Designing a minibinder against a Sphingomonadales ester cyclase

The target was an ester cyclase from Sphingomonadales, possibly a single domain of the protein.

Target sequence: MSRNLPMLGRHLAAENDHDLAGTLATLHPDCEFYDHATQQTWTGHAGAEAHYRQHWQAFDVTVERAAGQISFWQGDDVYVAQAVWRGTHIGEFLGIAPSGRQIEQPFTVFVHFRDGLMVAEEFFYDLASLMQQIGGPGIAALDALPFRNAA

Starting minibinder: MTRLERLEQALKETSSGVRSAKFQINFHKDPLRRSSDGADKREVRDIIAALKRELPALKRREARLIIAVANA

Modelled complex:
Amino acid sequence: MSRNLPMLGRHLAAENDHDLAGTLATLHPDCEFYDHATQQTWTGHAGAEAHYRQHWQAFDVTVERAAGQISFWQGDDVYVAQAVWRGTHIGEFLGIAPSGRQIEQPFTVFVHFRDGLMVAEEFFYDLASLMQQIGGPGIAALDALPFRNAA
Amino acid sequence: MTRLERLEQALKETSSGVRSAKFQINFHKDPLRRSSDGADKREVRDIIAALKRELPALKRREARLIIAVANA
């Protein structure tokens, strides 16, 4: 077991409670967040606040795991996991007005630790899938792709 | 802060603590977050046990604060 496992648990509990102060308390002052699907980057506690407020206000989101999803530690300091964002599209997200639709978005995350605090998170997911769920750009184009229709 | 406002804040904090403890118990029960090392299992068991020992007192405090807010 990584020595950072208890801190990861505290972080997720605070994040899913939308407890900003509790969430920030688990983050290194030099923390960085990378959304590789949207190409957004946030730095420091101020960036972390902006990251969480964006997602909480847009989706009322929680991070959940389904049966069979994989997680593991790369050494003591990197946690890798499949997880799911669940919520409802209740606020503006990337210029897309709230649709009222429920979302269920699988993602992979890399969580990096330094000095017993979370210092980076990297998110990987299918943005086309999220856009399709909320009525964003590209839904019709995705359905028109040759392999989708060749079955 | 008024007495009601202090009670409402204490209730909010206590309810958050209850939710956090419940979440962390379930988080640590997930075997896919743990290694198979025997030391890891013992440490996780102790974390869960500590959370389970604290949870009833938090729930009792929450219940008392709900009543106090209603009566303020």

All structures and effects on binding described here were computed, and none has been tested by experiment.

1. The first mutant combined L32Y in the binder's first helix with D40A and E43F in its second. The backbone of L32 had hydrogen-bonded to target S71, while D40 and E43 lay against target M1, with D40 also bonding to its backbone. Predicted affinity was higher, and this mutant became the parent, the design on which further substitutions were made. Y32 packed against target A67, G68 and Q69 and bonded to the G68 backbone. A40 still touched M1, and F43 covered target M1, L5 and P6. An aromatic ring plausibly suited that nonpolar patch better than glutamate, although no substitution could be credited individually.

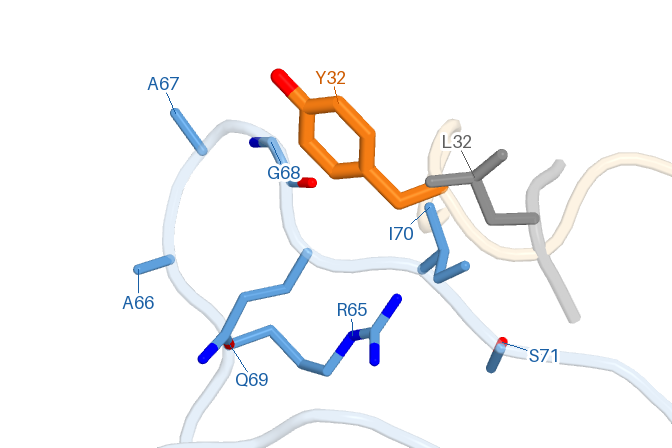
L32Y near target A67, G68, Q69 and S71, with the old side chain gray, the new one orange and target residues blue. Only one of the repeated predictions is pictured each time, with dashes for its possible hydrogen bonds; some don't hold up in repeat predictions, and the text doesn't count them.

2. H28Q replaced a first-helix histidine that rested on target L5. The predicted affinity was far lower, and the parent was kept. No reliable binding pose emerged, but flexible glutamine may have been a poor substitute for a compact ring against leucine.

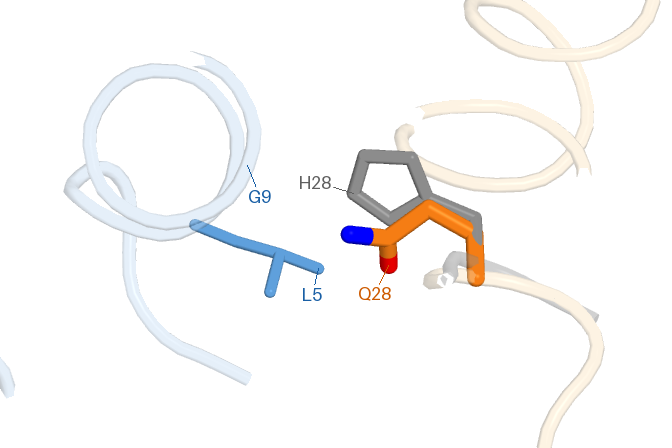
H28Q, placed on the parent's pose, with target L5 and G9.

3. S20Q lengthened a first-helix residue that had only grazed target A13. This mutant had much higher predicted affinity and became the parent. Q20 packed along target A13, A14 and D17 and hydrogen-bonded to target D19. Binder Q24 also gained contact with A13, while Y32 lost target A67. Glutamine probably spanned a gap that serine could not, laying its methylene groups over the alanines and bringing its amide to the aspartate.

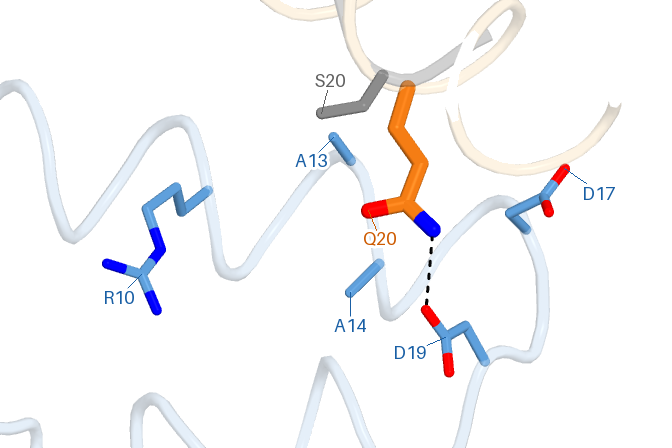
S20Q with target A13, A14, D17 and D19.

4. H28F exchanged the histidine against target L5 for a larger, nonpolar ring. Predicted affinity fell sharply, so the parent stayed. The complex could not be modeled with confidence, leaving the cause uncertain, but a ring alone was evidently not enough.

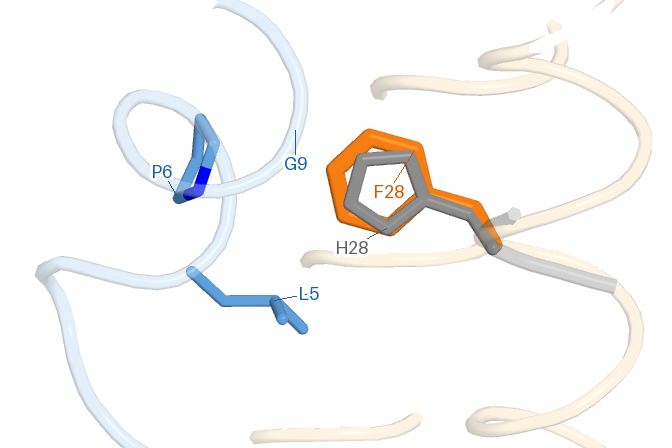
H28F, placed on the parent's pose, with target L5, P6 and G9.

5. V44Y enlarged a second-helix valine that packed against target M1. The result was a far lower predicted affinity, and the mutant was dropped. It had no dependable pose. Tyrosine may have been too bulky for the space beside the target's N terminus.

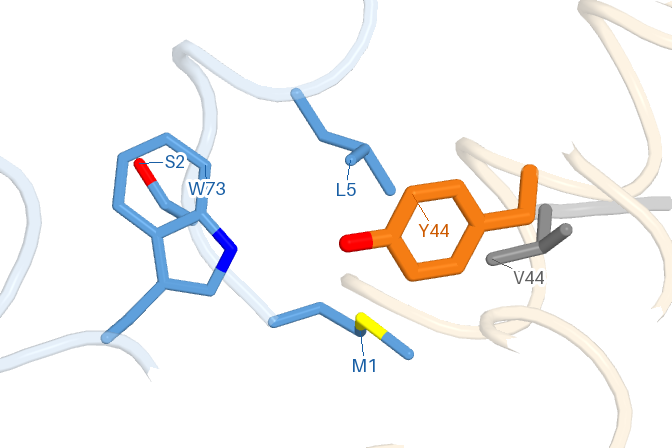
V44Y, placed on the parent's pose, with target M1, S2, L5 and W73.

6. I47V shortened a second-helix side chain that touched target P6. Predicted affinity was much lower, and I47 was retained. The binder could no longer be placed reliably. Losing a single carbon might have loosened packing against the target or between the binder's own helices.

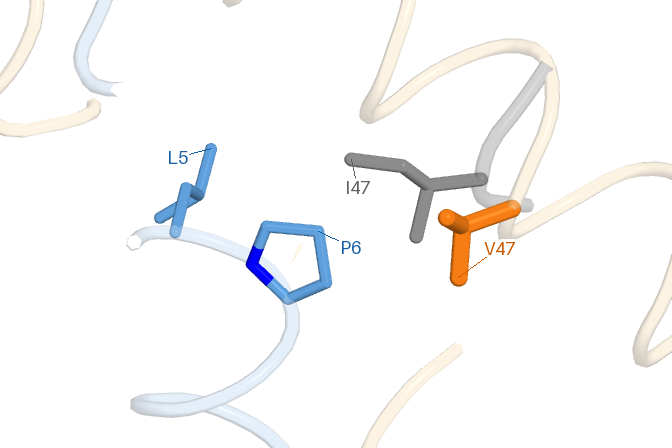
I47V, placed on the parent's pose, with target L5 and P6.

7. F27W, H28M and I47M were made together. First-helix F27 had packed against target L5, L8, G9 and L12, with H28 on L5 and I47 on P6. The mutant was rejected with far lower predicted affinity and no trustworthy pose. All the new side chains were hydrophobic, which suggested that shape mattered too, though the individual effects could not be separated.

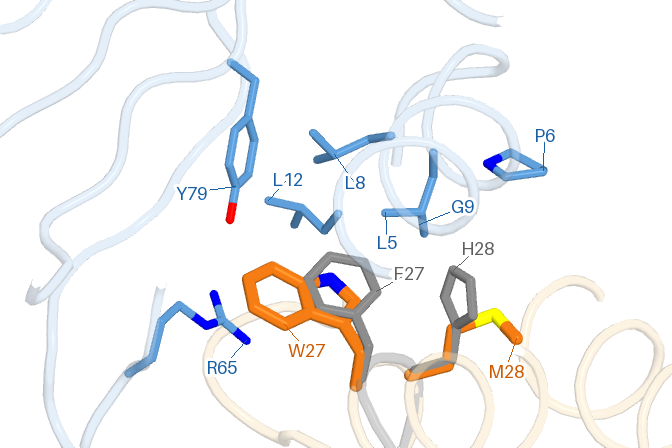
F27W and H28M, placed on the parent's pose, with target L5, L8, G9 and L12.

8. R19E and F27R altered the first helix, where binder R19 formed a salt bridge with target D17 and F27 lay among the target's leucines. Predicted affinity dropped steeply, and the parent was unchanged. No convincing complex was obtained. Glutamate would have faced a like charge, and arginine would have brought charge into a nonpolar patch, so either could have been responsible.

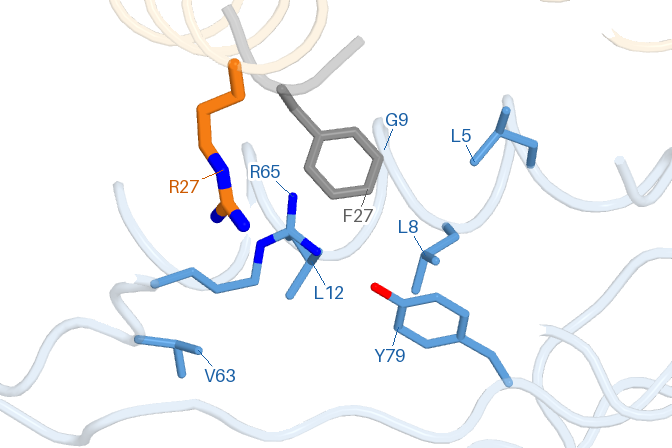
F27R, placed on the parent's pose, with target L5, L8, L12 and R65.

9. P31D replaced a first-helix proline that had no consistent contact with the target. With higher predicted affinity, this mutant became the parent. D31 formed a salt bridge with target R65, which also gained a hydrogen bond to the backbone of binder F27. Binder R34 bonded to the backbone of target Q69, although it now lay near the like charge of R65. F27 lost contact with target L5, and F43 with target P6. The new charge pair probably helped, and removing proline may also have steadied the helix.

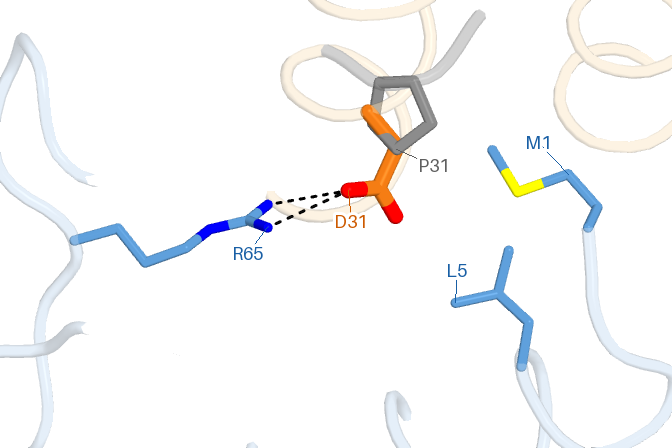
P31D with target M1, L5 and R65.

10. H28F was tried again, now in the parent carrying D31, where the histidine still touched target L5. Predicted affinity was lower, and H28 stayed. This time a pose was obtained, with F28 against target L5, P6 and G9. Binder F27 regained L5 and F43 regained P6, while I47 lost L5. The contacts did not explain the decline, and broader packing was no guarantee of a better design.

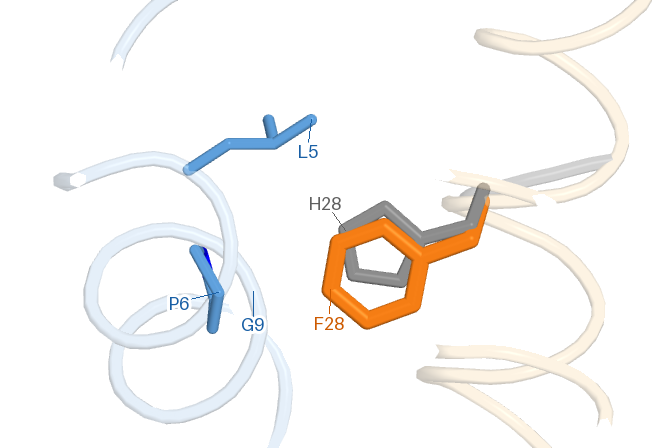
H28F with target L5, P6 and G9.

11. S35T changed a residue in the binder's loop that made no lasting target contact, and A40D restored the original aspartate where alanine touched target M1. Predicted affinity rose, and both substitutions were carried forward. T35 packed on M1, D40 recovered its hydrogen bond to the M1 backbone, and binder D31 gained contact with target L5. The pair probably held the target's N terminus more snugly, though their separate contributions were unknown.

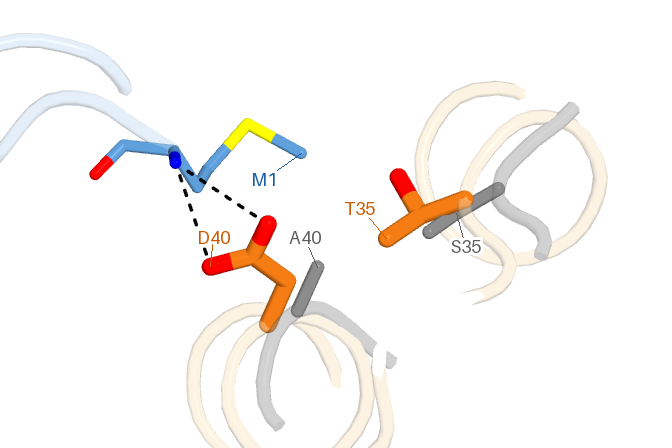
A40D and S35T with target M1.

12. The next mutant carried F27L, D30N and D40Q. F27 had packed against target L8, G9, L12 and R65, D30 had formed a salt bridge with R65, and D40 had bonded to the backbone of target M1. Its predicted affinity was far lower, and it was discarded. The pose was unresolved, but removing an aromatic ring and both negative charges could have weakened several parts of the interface at once.

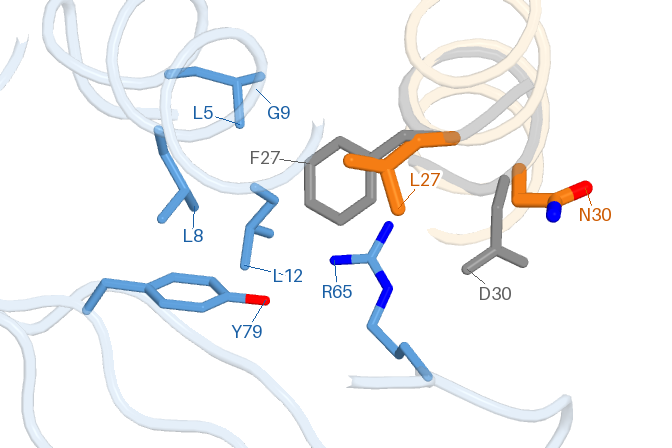
F27L and D30N, placed on the parent's pose, with target L8, L12 and R65.

13. F23Y was paired with F27L. These phenylalanines sat a helical turn apart, F23 on target L12, A13 and N16, and F27 on target L8, G9, L12 and R65. Much lower predicted affinity left the parent in place. Without a credible pose, either the added hydroxyl or the smaller leucine could have been at fault.

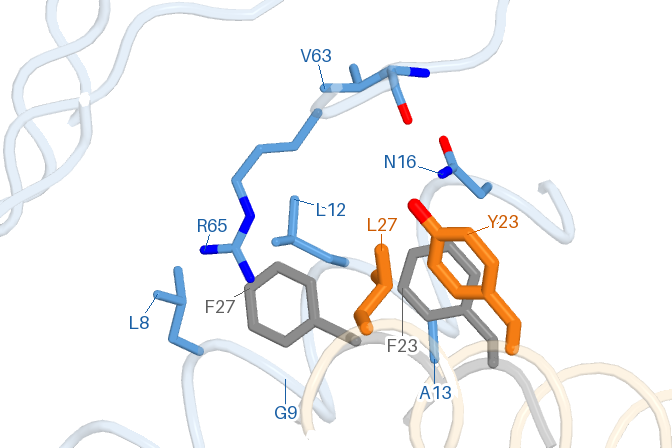
F27L and F23Y, placed on the parent's pose, with target L8, L12, A13 and N16.

14. F23Y was then made alone, on the ring facing target L12, A13 and N16. Predicted affinity was about the same, so the parent was kept. Y23 preserved the packing and added a hydrogen bond to N16, which perhaps only repaid the cost of taking the hydroxyl out of water. This tolerance pointed to F27L as the likely cause of the previous mutant's decline.

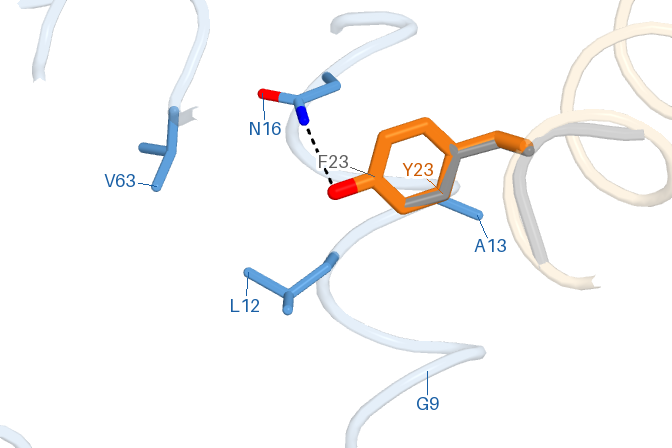
F23Y with target L12, A13 and N16.

15. F23H and V44E put polar side chains where F23 had met target L12, A13 and N16 and V44 had met target M1. Predicted affinity was far below the parent's, and neither was adopted. No reliable pose was found. Histidine offered less nonpolar surface and glutamate may have placed a charge against methionine, but their effects were not separable.

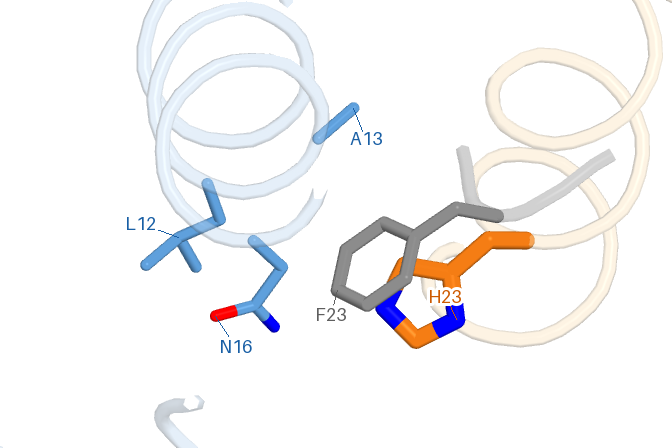
F23H, placed on the parent's pose, with target L12, A13 and N16.

16. R19Y, T35M and D40I replaced the arginine paired with target D17 and the threonine and aspartate beside target M1. The mutant showed a large fall in predicted affinity and was set aside. Its placement was uncertain. Tyrosine could not keep the salt bridge, isoleucine had no side-chain group for hydrogen bonding, and methionine may have crowded the target's N terminus.

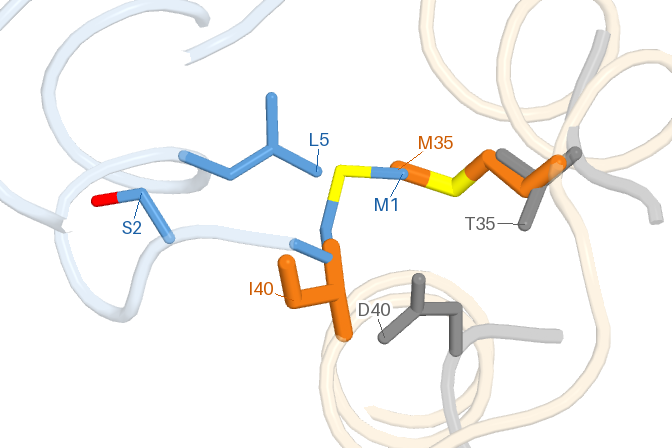
D40I and T35M, placed on the parent's pose, with target M1, S2 and L5.

17. S16R replaced a first-helix serine that hydrogen-bonded to target D17. There was no appreciable change in predicted affinity, and S16 remained. R16 formed a salt bridge with target D19, while binder Q20 gained a hydrogen bond to D17. Trading one polar interaction for others at the edge of the interface, where water competes, probably brought little net benefit.

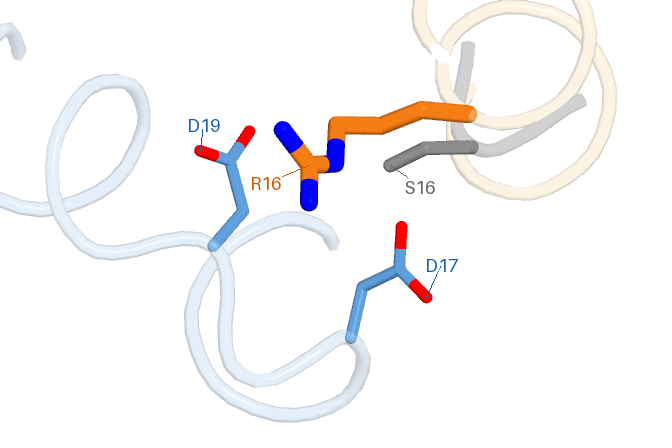
S16R with target D17 and D19.

18. F27K, R34S and V44D were combined. F27 had covered target L8, G9, L12 and R65, R34 had bonded to the target Q69 backbone while lying near R65, and V44 had packed on target M1. Predicted affinity was far lower, and the parent stood. No dependable complex was modeled. Any relief of repulsion from removing R34 was presumably outweighed by losing its hydrogen bond or by putting charges at hydrophobic positions.

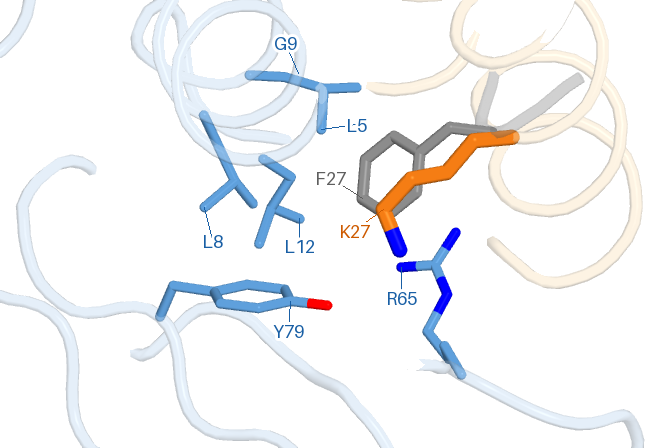
F27K, placed on the parent's pose, with target L8, G9, L12 and R65.

19. T35V exchanged a hydroxyl for a methyl group on the loop residue touching target M1. Predicted affinity was essentially unchanged, and T35 was kept. V35 packed on M1 as well, suggesting that the small branched shape mattered more than the hydroxyl.

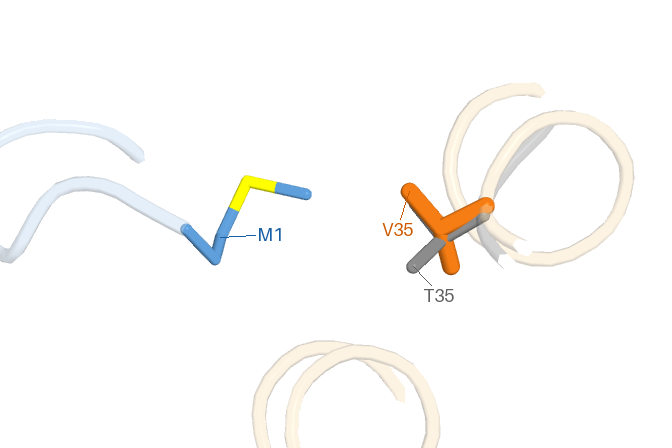
T35V with target M1.

The best design overall was mutant 11, which carried S20Q, P31D, L32Y, S35T and E43F and had much higher predicted affinity than the starting minibinder. Y32 was inherited from the first mutant but was no longer among the target contacts in the final model.

Final minibinder: MTRLERLEQALKETSSGVRQAKFQINFHKDDYRRTSDGADKRFVRDIIAALKRELPALKRREARLIIAVANA

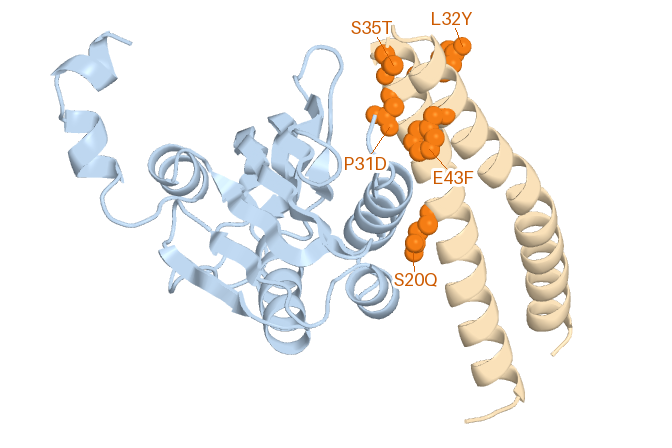
The final complex, with the target pale blue, the binder pale orange and side chains that differ from the start shown as orange spheres.

The predictions favored an aromatic center against the target helix running from L5 to N16, with phenylalanine or tyrosine at binder position 23 and phenylalanine at 27. Every mutant that replaced F27 fared much worse, although each carried other substitutions. Nearby, histidine at 28 was preferred to glutamine or phenylalanine, and isoleucine at 47 to valine. Around target M1, the favored arrangement was a small branched residue at 35, aspartate at 40, phenylalanine at 43 and valine at 44.

On the flanks, the predictions favored glutamine at binder position 20, reaching across target A13 and A14 to D19, and complementary charges: binder R19 opposite target D17, and binder D30 and D31 opposite target R65. They argued against bulk at 44 and against combinations that put charge at 27 or 44 or removed those salt bridges. Additional polar contacts from positions 16 and 23 brought no predicted gain.